Student: The target is a DUF5615 domain-containing protein from Actinomycetes.

Target sequence: MRFLCDQNVDTDVAATLRELGHEAWTAAEAGLSDVVDDELTVYAYNRKAALITHDVEFSRRRSRAVVGQHIWLRCTELEAAELLRTHIDEVVSLLEHGRDVWMKVSKDGLTLSRRWV

Starting binder: SEARRAAVKQFAEAVFRVLDEAERRGLPDPDGEVTITLSPEFQEYLITNPDEEAQEALMAEFERQSQ

Computed backbone of the complex, before any changes:
């Protein structure tokens, strides 16, 4: 599966996803370090990549108008890679069954939304 | 393990069956959003029990969360 990490996601997340056999890169690697959230969302959608972010305001806006696959990692930046490693099978399986899925991932569980405007 | 990965795929199918059924019933979200939150314990229950009783429990939990 393909994943794009936004600017605030620890680079260990992309590295961990690649180690687990997925395609993963960062906004910086795509040359998008300073773009707004909407541009990053469109880029990820066009590349068929799930967008990963820690940003609560970005994620809350996207829950009402999700374009493509969106993953809100509700954890500290240092915990993100291990949290995903622990749950990656569930996350990937859920994303493979849905299109344009919004997901919140935390130690307390998974929240899924499917559908937007 | 391969057995667990297969069970996780069945779990994902079960979740989307519930979301699909909820959408078909027009269950309420003014924005057309269908949402469910799954605790780690409930996820494990669903992964280890791929049966109709678990499917019914998942639908009931969705309805409870949608109140």

All structures and binding effects here are predictions, not experimental findings. What does F16M/Q43M do to the binder?

Tutor: Predicted binding is improved, making this the running best. M16 keeps most of the phenylalanine's contacts, including target L94 and H97, while M43 lies against target L110 as glutamine did. Methionine may suit that leucine better, but neither swap is tested alone.

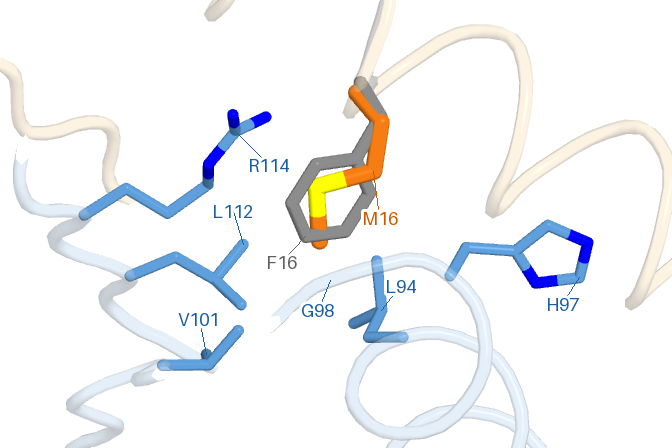
F16M near target L94 and H97, with the old side chain gray, the new orange and target residues blue. Throughout, dashed lines are the polar contacts of just the one model drawn; the description keeps to bonds found in a majority of the models.

Student: What about R4K/K9G/E33D?

Tutor: Predicted binding is essentially unchanged, so the running best stays. Position 4 loses its salt bridge to target E90 and G9 only grazes target H97, while D33 pairs with target R62, possibly compensating.

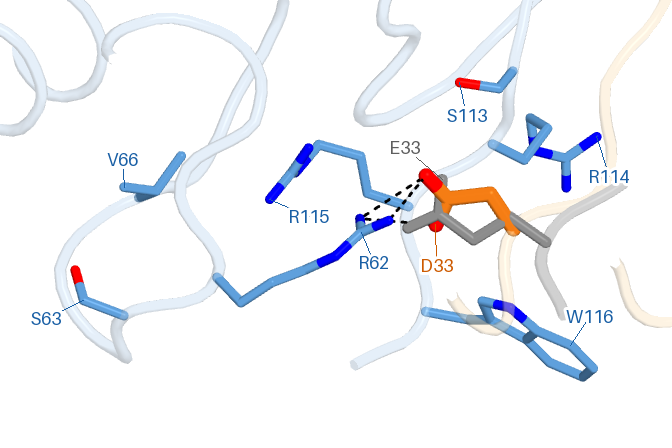
E33D near target R62 and S63.

Student: And L19F/E33K/D51G?

Tutor: Predicted affinity increases, and all three swaps carry forward. Leucine hardly reached the target, whereas the larger F19 rests on target L112, S113 and R114, a plausible source of the gain. K33 hydrogen-bonds to the backbone of target S63 instead of R64, and position 51 makes no lasting contact either way.

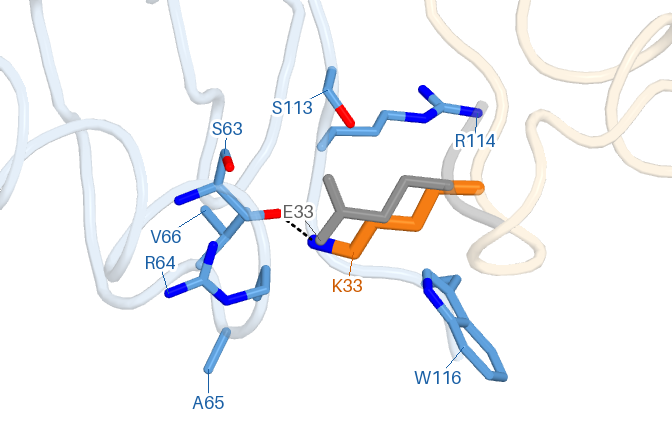
E33K near target S63 and R64.

Student: How does A12V/E23M fare?

Tutor: Predicted binding is weaker than for the running best. V12 meets target S93, L94 and H97 as alanine did, but may crowd them. M23 replaces a salt bridge to target R114 with uncharged packing against R114 and W116.

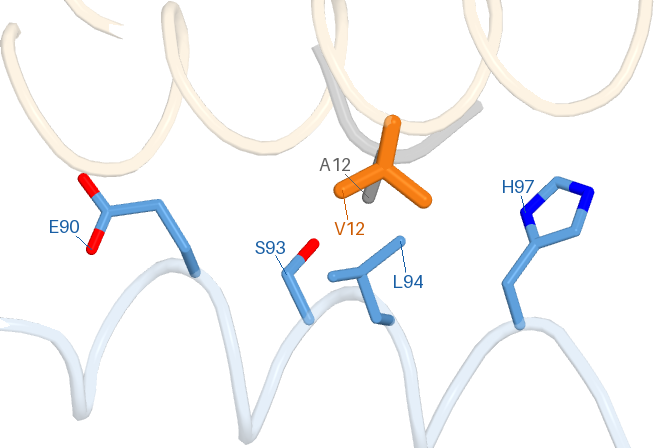
A12V beside target S93, L94 and H97.

Student: What happens with V15T/E23A/L38A?

Tutor: Predicted affinity decreases. Position 23 again loses its bridge to target R114, and T15 brings a polar group to the greasy target L94. A38 keeps the backbone hydrogen bond to target L110, despite its smaller side chain.

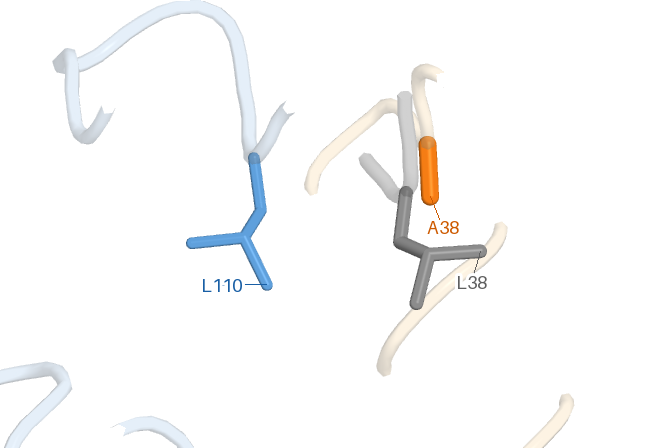
L38A beside target L110.

Student: And V8I/A12G?

Tutor: Predicted binding holds level, so neither is kept. I8 still touches target D89 and E90. G12 gives up alanine's packing, but both new residues make backbone hydrogen bonds to target S93, perhaps offsetting that.

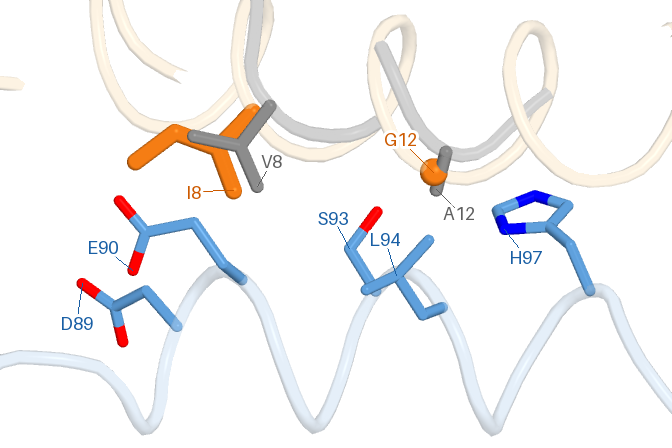
V8I/A12G near target D89, E90 and S93.

Student: What does D31E/I47K do?

Tutor: It leaves predicted affinity about the same. Position 47 switches from packing against target E90 to a salt bridge with it, while binder R4 loses its own, suggesting an even trade. Position 31 remains peripheral.

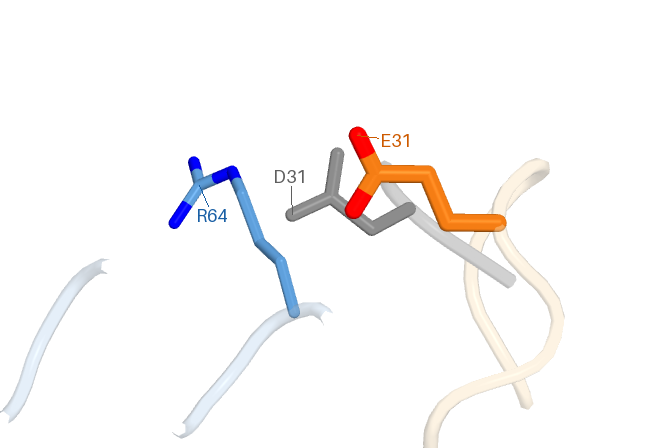
D31E near target R64.

Student: How about F11G/L38S/S39V?

Tutor: Predicted binding is greatly reduced, and the variant cannot be placed reliably on the target. F11 had covered target E90 and L94, L38 had paired with target L110, and S39 was marginal. Removing two large hydrophobic side chains may undermine both interface and fold.

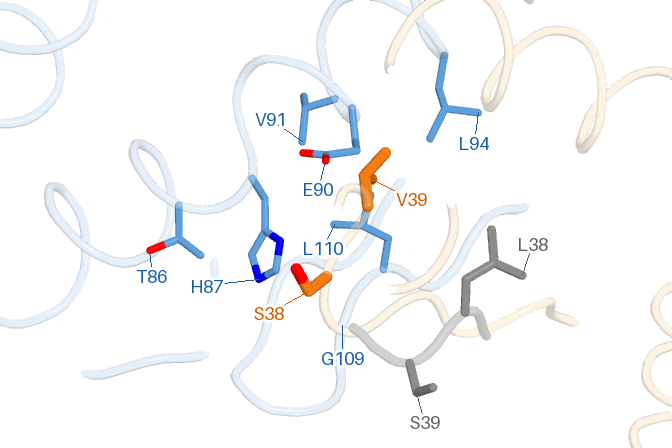
L38S/S39V laid onto the running best's pose, near target G109 and L110.

Student: And R4Q/F11A/L38P?

Tutor: Predicted affinity falls sharply, again without a trustworthy bound structure. Proline lacks the amide hydrogen used in strand pairing, so it probably disrupts the link to target L110. The F11 ring and R4 charge, which both met target E90, also disappear.

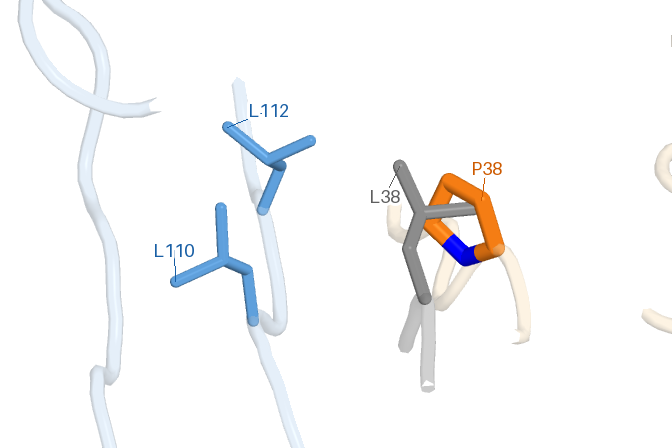
L38P near target L110 and L112.

Student: What comes of R4H/F11L/D31E?

Tutor: Predicted binding is about unchanged. L11 only brushes target E90, H4 trades the salt bridge for a hydrogen bond to target D89, and E31 gains a backbone hydrogen bond to target R115. In this combination, the ring at 11 appears dispensable.

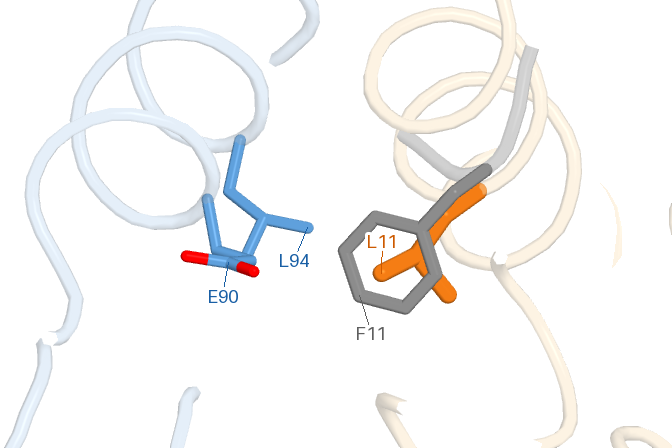
F11L near target E90 and L94.

Student: And F19L/I36Q?

Tutor: Predicted binding is reduced. L19 reaches target L112 but no longer S113 or R114. Q36 retains the backbone bond and packing with target L112, though a polar amide probably suits that leucine less than isoleucine does.

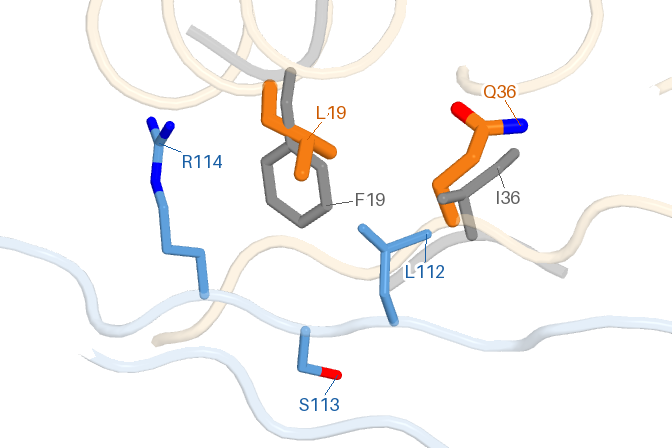
F19L/I36Q beside target L112, S113 and R114.

Student: What about F19Y/D31S/K33E?

Tutor: Predicted affinity is similar to that of the running best. Y19 loses target L112 but stays against S113 and R114, hydrogen-bonding to the latter's backbone. E33 exchanges the bond to target S63 for links to R62 and S113, while S31 has no stable partner.

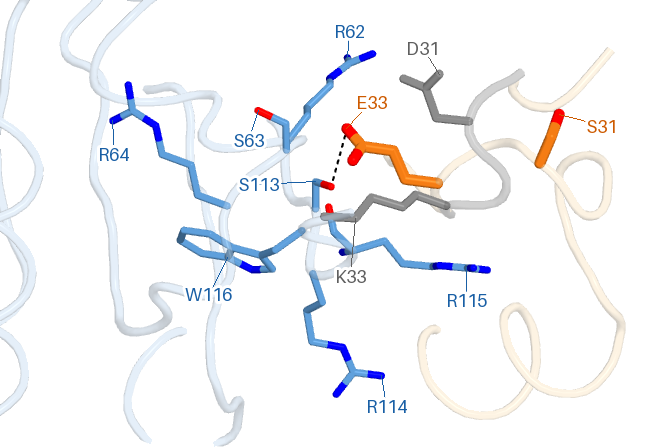
D31S/K33E near target R62, S63 and S113.

Student: How does V8N/I36Y/M43L do?

Tutor: Predicted binding is much weaker. Y36 keeps its backbone bond to target L112 but loses the packing, suggesting the ring fits poorly. N8 and L43 both lose touch with target E90, so the blame may be shared.

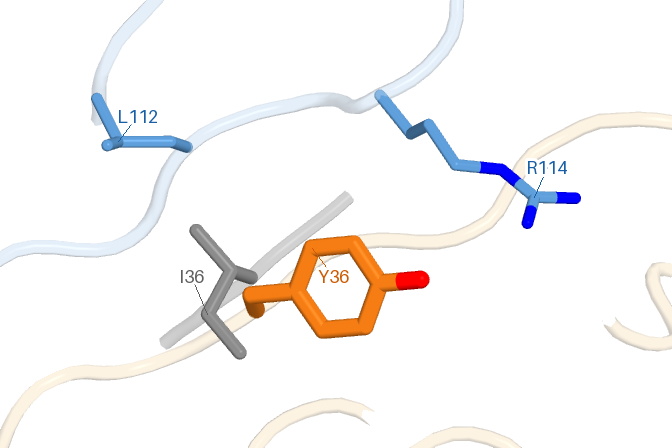
I36Y near target L112 and R114.

Student: And F11Y/K33E?

Tutor: Predicted affinity decreases. Y11 still meets target E90 and L94, and E33 bridges to target R115, but binder M16 loses target L94. Since K33E was tolerated in another combination, the added hydroxyl at 11 is the likelier cause.

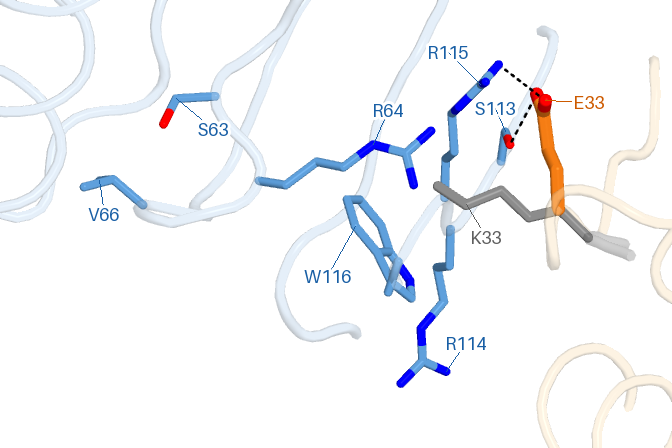
K33E near target S113 and R115.

Student: What happens with D20E/P40A?

Tutor: This variant has weaker predicted binding. E20 keeps the charge yet loses the salt bridge to target R114, so length seems to matter. A40 trades proline's packing against target H87, D108 and G109 for a backbone bond to D108.

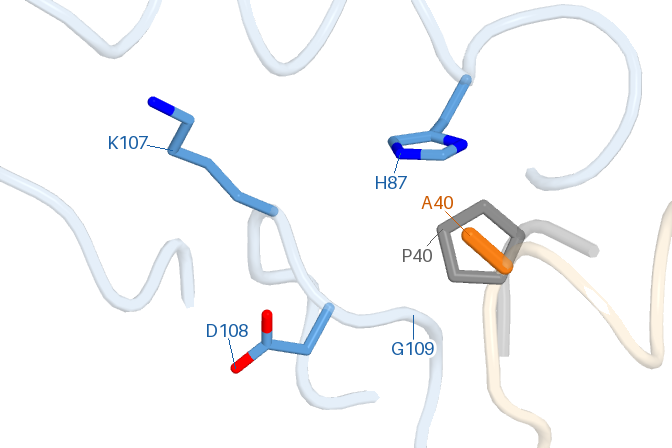
P40A near target H87, D108 and G109.

Student: And E13P/T35N?

Tutor: Predicted binding is sharply reduced. P13 still touches target H97 but loses the hydrogen bond to it, and proline probably distorts the binder's first helix. N35 settles against target T111, which threonine only skimmed.

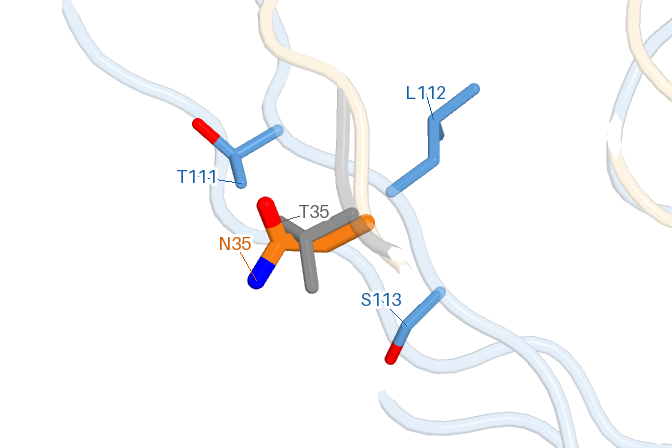
T35N beside target T111, L112 and S113.

Student: What about E13A/T35N/P40L?

Tutor: There is no real change in predicted binding. A13 scarcely reaches target H97, N35 meets target S113, and L40 lies along target K107, D108 and G109. Both T35N and loss of the H97 hydrogen bond are tolerated here, which points to proline in the previous variant.

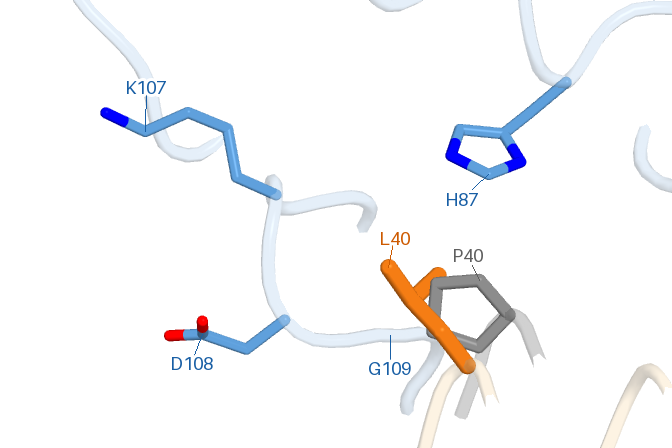
P40L near target K107, D108 and G109.

Student: And V8N/A12I/G32F?

Tutor: Predicted affinity decreases steeply. N8 largely lets go of target D89 and E90. I12 keeps alanine's partners, but binder K9 and E13 lose target H97, as if the added bulk displaced the helix. F32 gains a backbone bond to target W116, apparently too little to compensate.

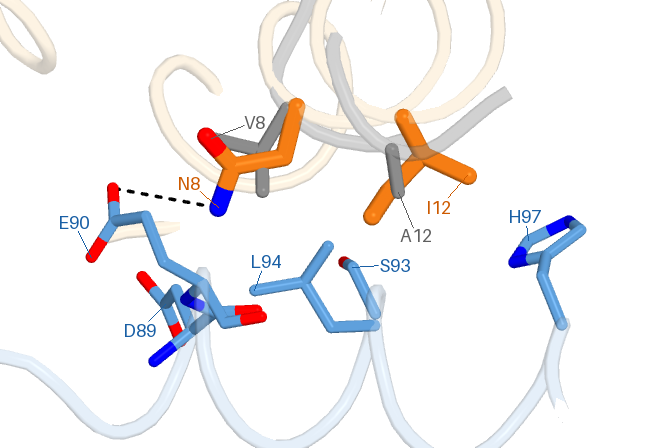
V8N/A12I near target D89, E90, S93 and H97.

Student: Which design is best overall?

Tutor: The one carrying F16M/L19F/E33K/Q43M/D51G, with stronger predicted binding than the start and a confidently modelled interface.

Final binder: SEARRAAVKQFAEAVMRVFDEAERRGLPDPDGKVTITLSPEFMEYLITNPGEEAQEALMAEFERQSQ

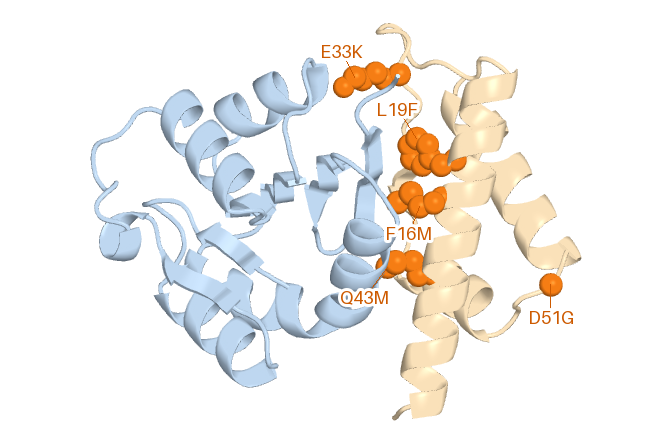
The final complex, with the target pale blue, the binder pale orange and side chains that differ from the start as orange spheres.

Student: So what does this target want from a binder?

Tutor: The predictions favor a hydrophobic helix face against target E90, L94 and H97: valine or isoleucine at 8, phenylalanine or perhaps leucine at 11, a small residue at 12, then V15 and M16. Around target R114, they favor an aromatic ring at 19 and the acidic pair D20 and E23. Binder I36 and L38 pair through their backbones with target L112 and L110, while M43 and a proline or leucine at 40 pack nearby. Loop positions 31 and 33 look permissive.

They disfavor proline within the first helix or the strand, tiny residues at 11, larger branched ones at 12, polar replacements at 8, 15 or 36, and losing either salt bridge to target R114. Because every variant combines swaps, each of these preferences remains an inference.